The target is a DNA-binding helix-turn-helix protein from Bacillota, possibly a single domain of it.

Target sequence: MCKADYTENVKLAILWSVIKLKNRVQELRKQRRLSQSELADAVEVTRQTIISLENGKYNASLMLAHKIARYFDLTIEEVFLFEEDE

Starting nanobody, numbered sequentially along the chain: QVQLVESGGGLVQSGDSLRLSCTASGRISSFNILGWYRQAPGKRRELVADIKRSGSTYYADSVKGRFTISRDNTKDTVYLQMNSLKPEDTAVYYCNALNARSLESYWGKGTQVTVSS

Predicted starting complex, target first:
Amino acid sequence: MCKADYTENVKLAILWSVIKLKNRVQELRKQRRLSQSELADAVEVTRQTIISLENGKYNASLMLAHKIARYFDLTIEEVFLFEEDE
Amino acid sequence: QVQLVESGGGLVQSGDSLRLSCTASGRISSFNILGWYRQAPGKRRELVADIKRSGSTYYADSVKGRFTISRDNTKDTVYLQMNSLKPEDTAVYYCNALNARSLESYWGKGTQVTVSS
């Protein structure tokens, strides 16, 4: 493995580790007493996608973030919160 | 602090129409989402329809093409027009209003809709 390939993998890992994307999807959903399936239907994704998003297993795509924000009549930044490292 | 009062429920025949109203004690324009839910005996409450401040709407598959949600901000009222009613639409219908920024949520006490065959 050459030095450039190693450095690029380390850069990607560091970038991934400093990006924390908290979201308000679970609290917004629960406040309306929606099931995960009902929200998934409203934003045209699977229930498992909503479960994984709420559990922090991955960051939403831009399109999914837009659909969820539009569903709640909020901006993306009002639903998906970037936090600085502590 | 905001009260929601539903009206317009009743007993009707299959194929009939009903219009539900939900009147708020405060301004409905302050809420991000207004919605109708229903709960049939022995079933969990389910979302039927909602309308955003922008006017954008959502309908559950079971009611698409038959139900229409609308709002009148000058009367602080949200409506559910229910056409081609089926016995499966029998439920208590609840109005909901959400301020999504503050997470303040208000619910009405419900109105009964019964559709006989």
């Amino acid at each position: 493995m050459c030095k450039a390939d190693y450095t690029e993998n380390v850069k990607l890992a560091i970038l991934w580790s400093v990006i924390k994307l908290k979201n308000r999807v679970q609290e917004l959903r629960k406040q309306r007493r929606l099931s995960q399936s009902e929200l998934a239907d409203a934003v045209e994704v699977t229930r498992q996608t909503i479960i994984s998003l709420e559990n922090g297993k991955y960051n939403a795509s831009l399109m999914l973030a837009h659909k969820i924000a539009r569903y709640f009549d909020l901006t993306i930044e009002e639903v998906f919160l970037f936090e600085e490292d502590e | 602090q905001v009260q929601l009062v539903e009206s317009g429920g009743g007993l009707v025949q299959s194929g009939d129409s009903l219009r539900l109203s939900c009147t708020a004690s405060g301004r409905i324009s302050s809420f991000n989402i207004l919605g109708w839910y229903r709960q049939a005996p022995g079933k969990r409450r389910e979302l039927v329809a909602d309308i955003k401040r922008s006017g954008s709407t959502y309908y559950a598959d079971s009611v698409k093409g038959r139900f229409t949600i609308s709002r009148d901000n000058t009367k602080d009222t949200v409506y559910l027009q229910m056409n081609s009613l089926k016995p499966e639409d029998t439920a208590v219908y609840y109005c909901n209003a959400l301020n999504a920024r503050s997470l303040e949520s208000y619910w009405g006490k419900g109105t009964q809709v019964t559709v006989s065959s």

Every structure and binding outcome here is computed, not measured.

## Positions 101 and 105

Is mutating the binder's Arg101 to Phe and Ser105 to Thr affinity-enhancing, affinity-reducing or affinity-neutral?

Result: Affinity-reducing, by prediction. In CDR3, Arg101 forms a salt bridge with target Glu78 and touches Leu74, while Ser105 hydrogen-bonds to the target's Gln31 backbone. Phe cannot keep the salt bridge, but the variant has no reliable pose, and neither mutation can be singled out.

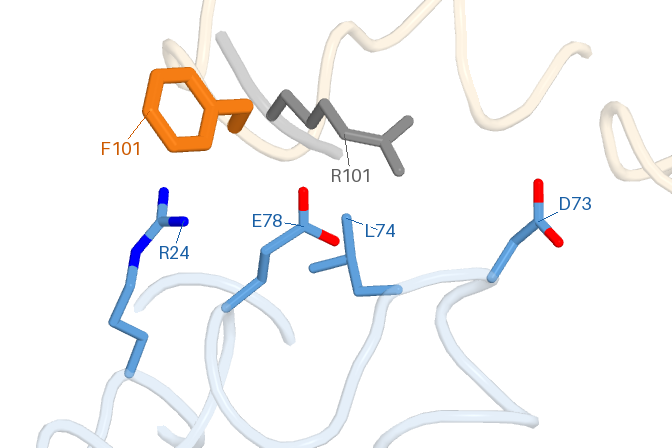
Arg101 to Phe near target Leu74 and Glu78, with the old side chain gray, the new one orange and target residues blue. Each close-up shows one of several predicted models, with close polar atoms joined by dashes; the discussion ignores those that don't recur across predictions.

## Positions 50 and 96

True or false: Asp50 to Asn with Asn96 to His strengthens binding.

Result: False; predicted binding gets much weaker. Asp50 in CDR2 forms a salt bridge with target Arg32 and a hydrogen bond with Tyr71, while Asn96 in CDR3 only grazes that arginine. No dependable pose emerges. Losing the negative charge is a plausible cause, though His96 may contribute.

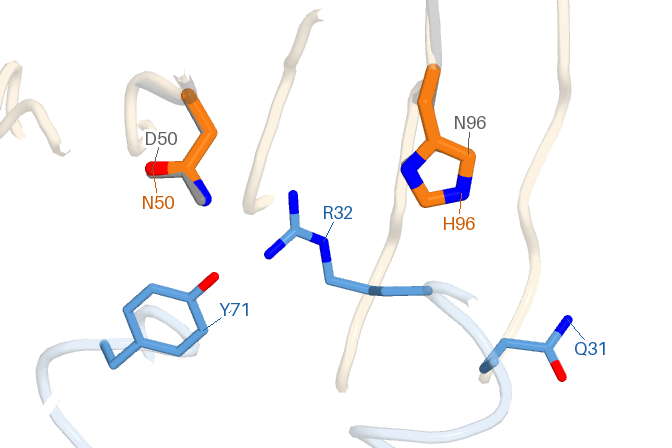
Asp50 to Asn and Asn96 to His, laid onto the earlier pose beside target Gln31, Arg32 and Tyr71.

## Position 54

Which binds more strongly, the Ser54 to Tyr variant or the running best?

Result: The running best, as modelled. Ser54 in CDR2 just brushes target Asp73. The variant's placement is uncertain, and so faint a contact does not explain the loss.

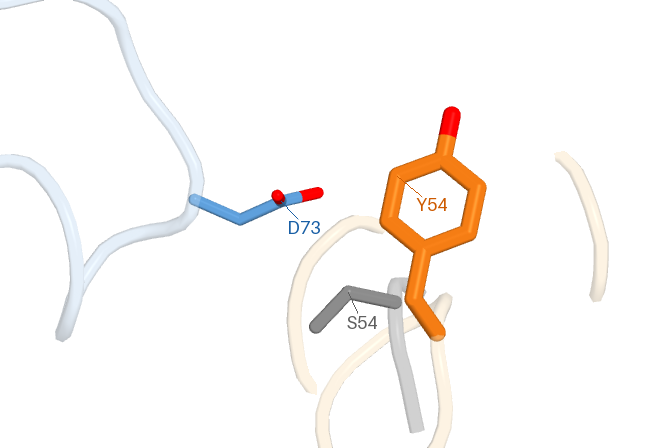
Ser54 to Tyr near target Asp73.

## Position 98

Does Leu98 to Met give tighter, looser or the same binding?

Result: Tighter, by prediction. Leu98 in CDR3 rests against target Arg32, and Met reaches Gln31 as well. Its flexible, unbranched chain probably fits this surface better, even though binder Ala100 loses a backbone hydrogen bond to target Arg24. Met98 joins the running best.

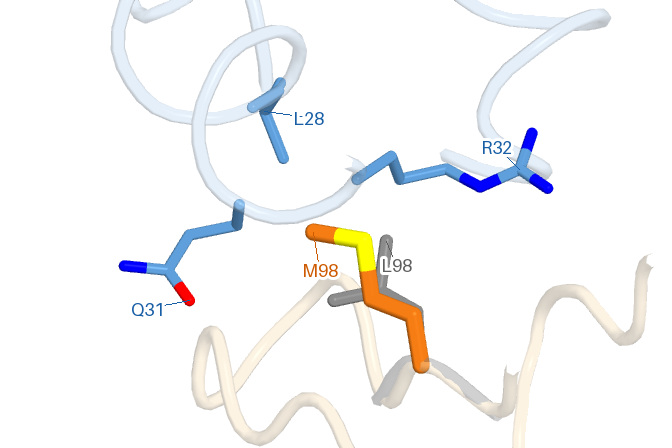
Leu98 to Met beside target Leu28, Gln31 and Arg32.

## Positions 33 and 53

How would you categorise Ile33 to Leu with Arg53 to Tyr?

Result: Predicted to be affinity-reducing. Leu33 in CDR1 keeps the contacts of Ile with target Arg32 and Phe72. Arg53 in CDR2 hardly meets target Asp73, whereas Tyr53 bonds to it through the backbone. Binder Asn32 also gains a hydrogen bond to the target's Phe72 backbone. These gains leave the decline unexplained.

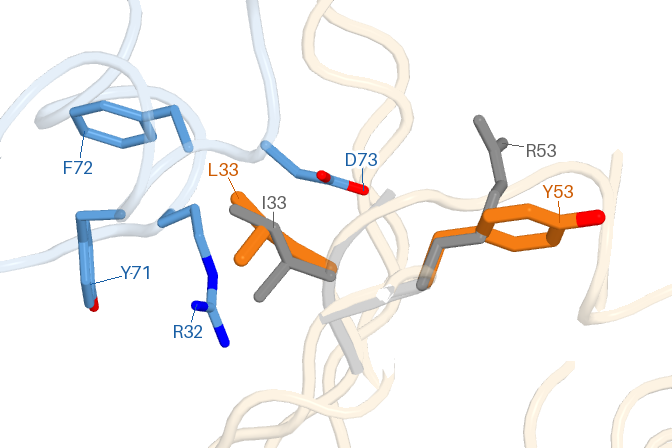
Ile33 to Leu and Arg53 to Tyr near target Arg32, Phe72 and Asp73.

## Position 32

True or false: the binder's Asn32 to His strengthens binding.

Result: False; computed binding gets weaker. Asn32 in CDR1 hydrogen-bonds to the backbone of target Asp73, while His only lies against that residue. Binder Arg53 gains a salt bridge to Asp73, apparently too little to replace the amide's bond.

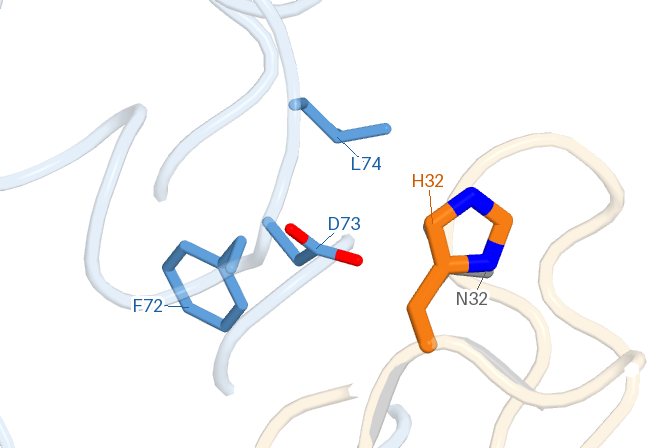
Asn32 to His beside target Phe72, Asp73 and Leu74.

## Position 105

How does Ser105 to Tyr rank against the running best?

Result: The running best is predicted to bind far more strongly. The small Ser hydroxyl bonds to the backbone of target Gln31. With Tyr the model finds no convincing pose, perhaps because a ring cannot fit so close to the target's main chain.

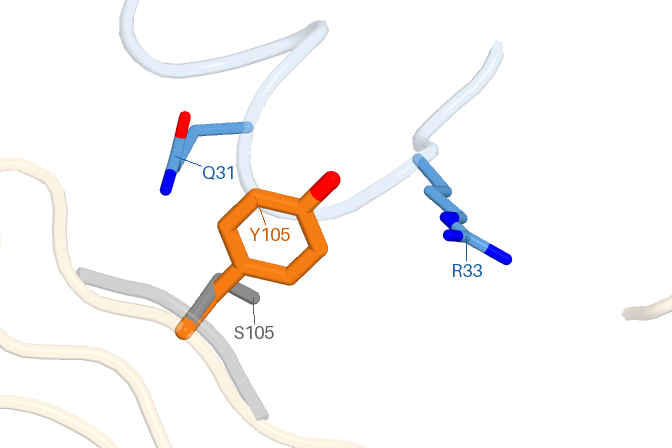
Ser105 to Tyr near target Gln31 and Arg33.

## Position 58

What is your verdict on Tyr58 to His: tighter, looser or the same?

Result: About the same, as computed. Tyr58 in CDR2 lies against target Asp41 and Ala42, and His against Ala42 and Tyr71. One ring seems to serve as well as the other, and Tyr stays.

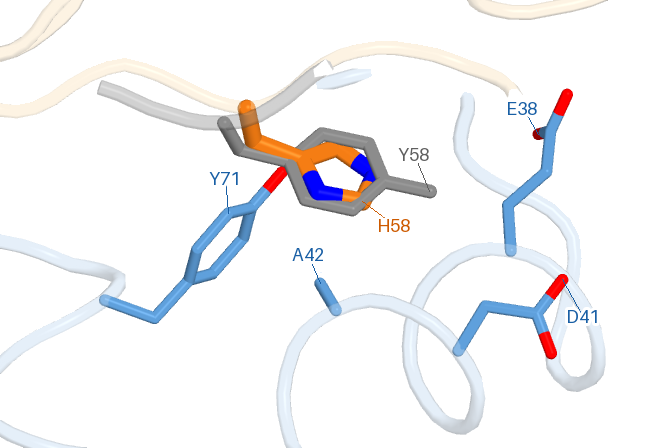
Tyr58 to His near target Asp41, Ala42 and Tyr71.

## Position 100

Is Ala100 to Phe affinity-enhancing, affinity-reducing or affinity-neutral?

Result: Strongly affinity-reducing, by prediction. Ala100 in CDR3 sits against target Leu74, and the variant cannot be placed reliably. Phe is chemically suited to a leucine neighbour, so its bulk is the likelier problem.

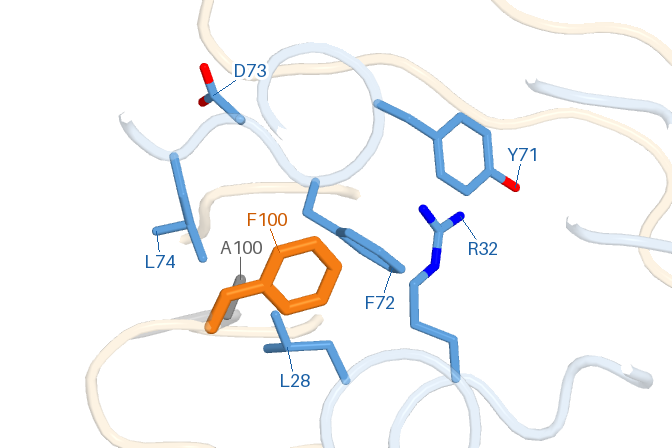
Ala100 to Phe near target Leu28, Phe72 and Leu74.

## Position 33

True or false: Ile33 to Thr strengthens binding.

Result: False; modelled binding gets far weaker. Ile33 nestles against target Arg32 and Phe72. Thr, which yields no trustworthy pose, is shorter and more polar, and probably covers that aromatic ring poorly.

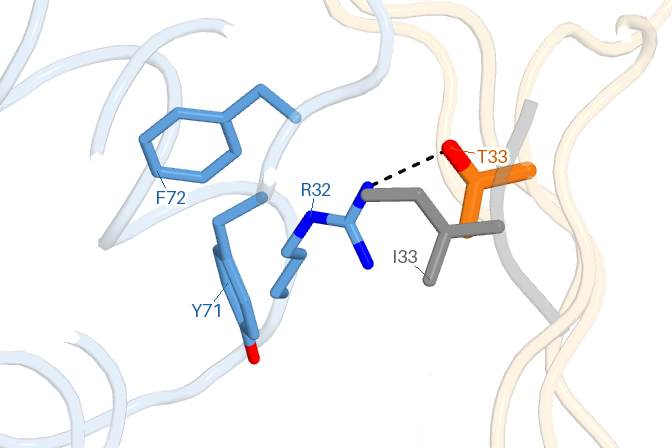
Ile33 to Thr beside target Arg32, Tyr71 and Phe72.

## Positions 52 and 54

Which binds more strongly, the running best or a variant with Lys52 to Phe and Ser54 to Arg?

Result: The running best, by a wide predicted margin. Lys52 in CDR2 lies along target Tyr71 and Asp73, which Ser54 scarcely reaches. The variant's pose is unresolved. Removing a long, positive side chain near that aspartate may hurt, but the two mutations cannot be separated.

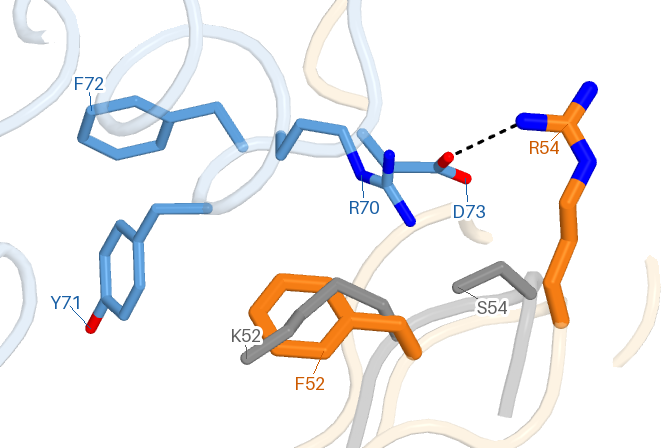
Lys52 to Phe and Ser54 to Arg near target Tyr71 and Asp73.

## Position 52

Does Lys52 to Arg give tighter, looser or the same binding?

Result: Tighter, as modelled. Arg keeps the contacts with target Tyr71 and Asp73 and adds a hydrogen bond to the Tyr71 backbone, probably helped by the reach of its guanidinium group. Binder Asn32 gains a bond to target Asp73, and framework Tyr37 settles against target Arg32. Arg52 is carried forward.

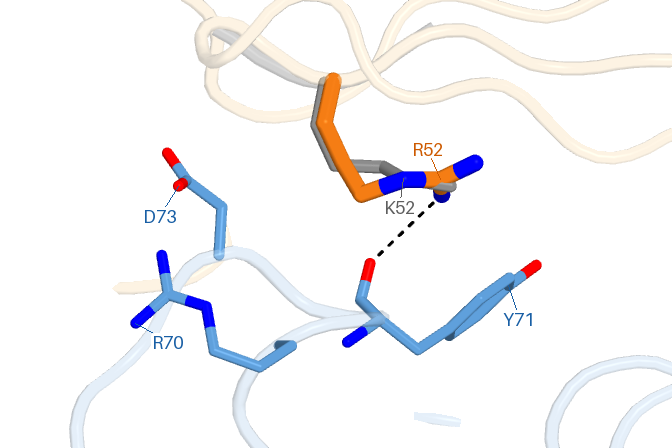
Lys52 to Arg beside target Arg70, Tyr71 and Asp73.

## Positions 30 and 31

How would you categorise Ser30 to Asp with Phe31 to Leu?

Result: Predicted to be affinity-enhancing. Neither CDR1 position touches the target consistently, before or after. Binder Arg53 gains a salt bridge with target Asp73, while binder Tyr37 loses a hydrogen bond, and Trp107 a contact, with target Arg32. The benefit may be indirect, through loop shape, and cannot be assigned to either mutation. Both enter the running best.

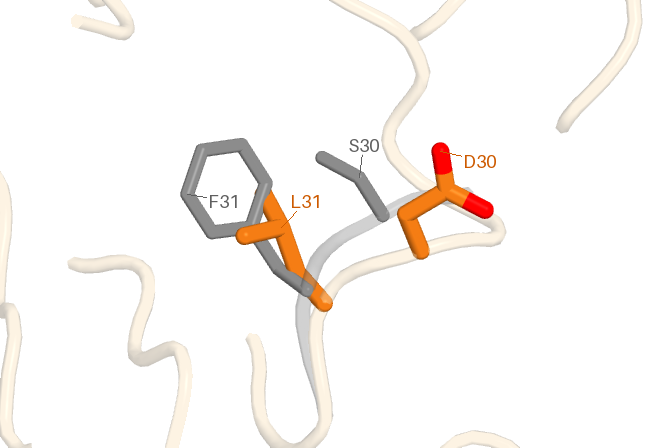
Ser30 to Asp and Phe31 to Leu, with no target residue close enough to draw.

## Position 98 again

True or false: Met98 to Tyr strengthens binding.

Result: False; predicted binding gets much weaker. Met98 now touches target Leu28, Gln31 and Arg32, whereas Tyr meets Arg70 instead. Binder Tyr37, Arg45 and Asp50 lose their packing against target Leu34, Arg33 and Arg32, respectively. The rigid ring seems to force a different pose.

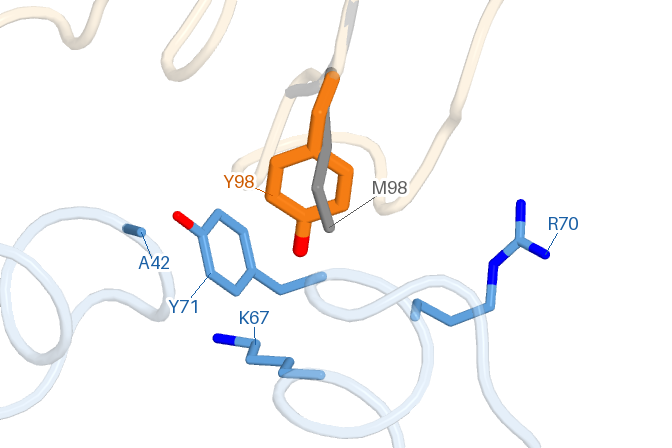
Met98 to Tyr near target Arg70 and Tyr71, with the old binder laid onto the new pose.

## Position 52 again

How does Arg52 to Leu rank against the running best?

Result: The running best is far stronger, as computed. Leu cannot make the side-chain hydrogen bond that Arg offers the backbone of target Tyr71, and no credible pose results. Taken with Lys and Phe, this suggests a need for length and positive charge.

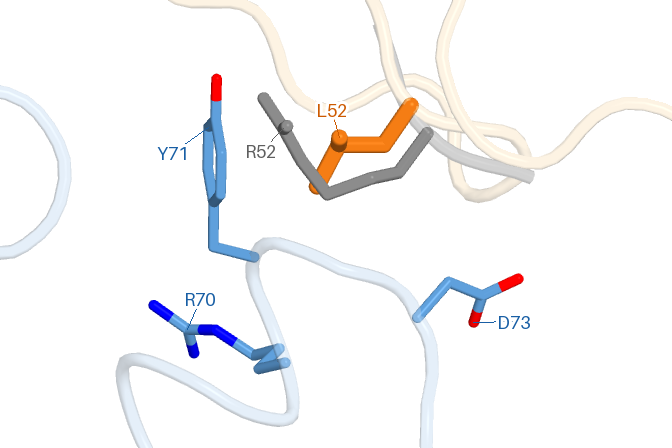
Arg52 to Leu near target Arg70, Tyr71 and Asp73.

## Position 100 again

What is your verdict on Ala100 to Val: tighter, looser or the same?

Result: Looser, by prediction. Val still touches target Leu74, but binder Asn32 loses its bond to the target's Asp73 backbone, while binder Tyr37 regains one to target Arg32. As with Phe, extra bulk may push the partners out of alignment.

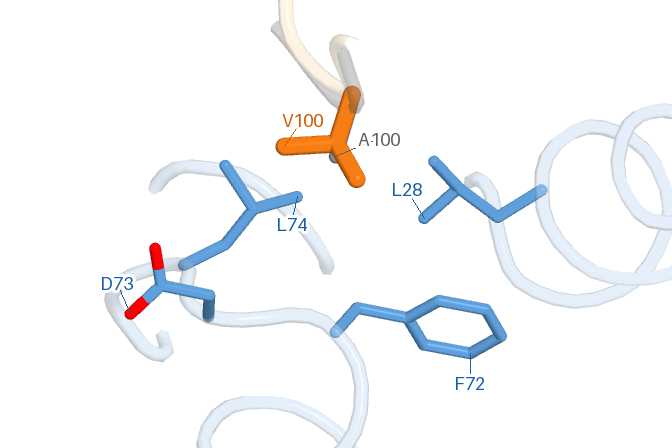
Ala100 to Val beside target Leu28, Asp73 and Leu74.

## Positions 101 and 103

Is Arg101 to Val with Leu103 to Ile affinity-enhancing, affinity-reducing or affinity-neutral?

Result: Roughly affinity-neutral, as modelled. Val101 gives up the salt bridge with target Glu78 and only skims Leu74. Ile103 in CDR3 still covers target Arg24, Glu27, Leu28 and Gln31, but loses a backbone bond to Gln31. Binder Trp107 regains contact with target Arg32. The salt bridge therefore looks dispensable, at least in this pairing. Neither mutation is kept.

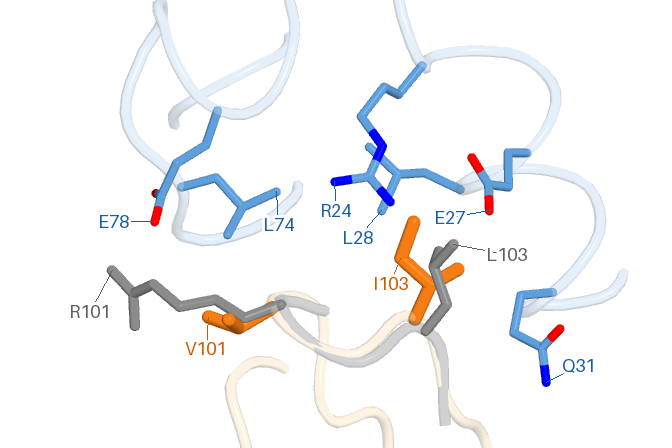
Arg101 to Val and Leu103 to Ile near target Leu28, Gln31, Leu74 and Glu78.

## What the target wants

The best design carries Ser30 to Asp, Phe31 to Leu, Lys52 to Arg and Leu98 to Met. It is predicted to bind far better than the starting nanobody, with moderate confidence in its interface.

Final sequence: QVQLVESGGGLVQSGDSLRLSCTASGRISDLNILGWYRQAPGKRRELVADIRRSGSTYYADSVKGRFTISRDNTKDTVYLQMNSLKPEDTAVYYCNAMNARSLESYWGKGTQVTVSS

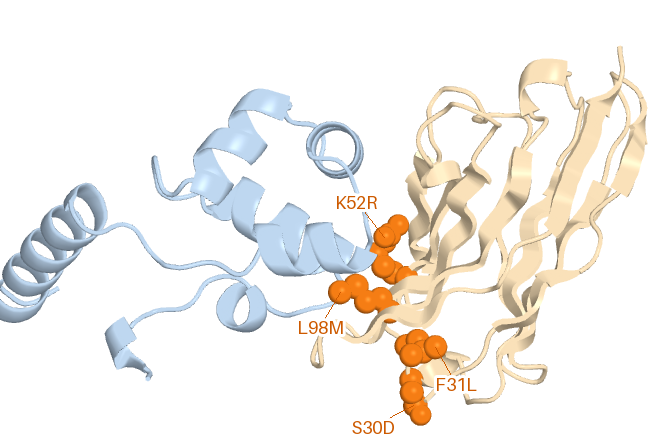
The final complex, with the target pale blue, the binder pale orange and the mutated side chains as orange spheres.

The predictions favor a binder that surrounds target Arg32, with hydrophobic Ile33, flexible Met98 and probably the negative charge of Asp50. Along target Tyr71 to Asp73, they favor hydrogen bonding from binder Asn32 and a long, positive Arg52. Small side chains suit binder positions 100 and 105, where Ala meets target Leu74 and Ser bonds to the Gln31 backbone. Framework Tyr37, Arg45, Leu47 and Trp107 contact target Arg32 to Glu38, though their alternatives are untested.

The binder appears more tolerant at 58 and at 101 and 103 together, and the Asp30 and Leu31 pair helps without steady contact. The predictions argue against aromatic rings at 98, 100 and 105, even Val at 100, His at 32, Thr at 33, Tyr at 54 and hydrophobic replacements at 52.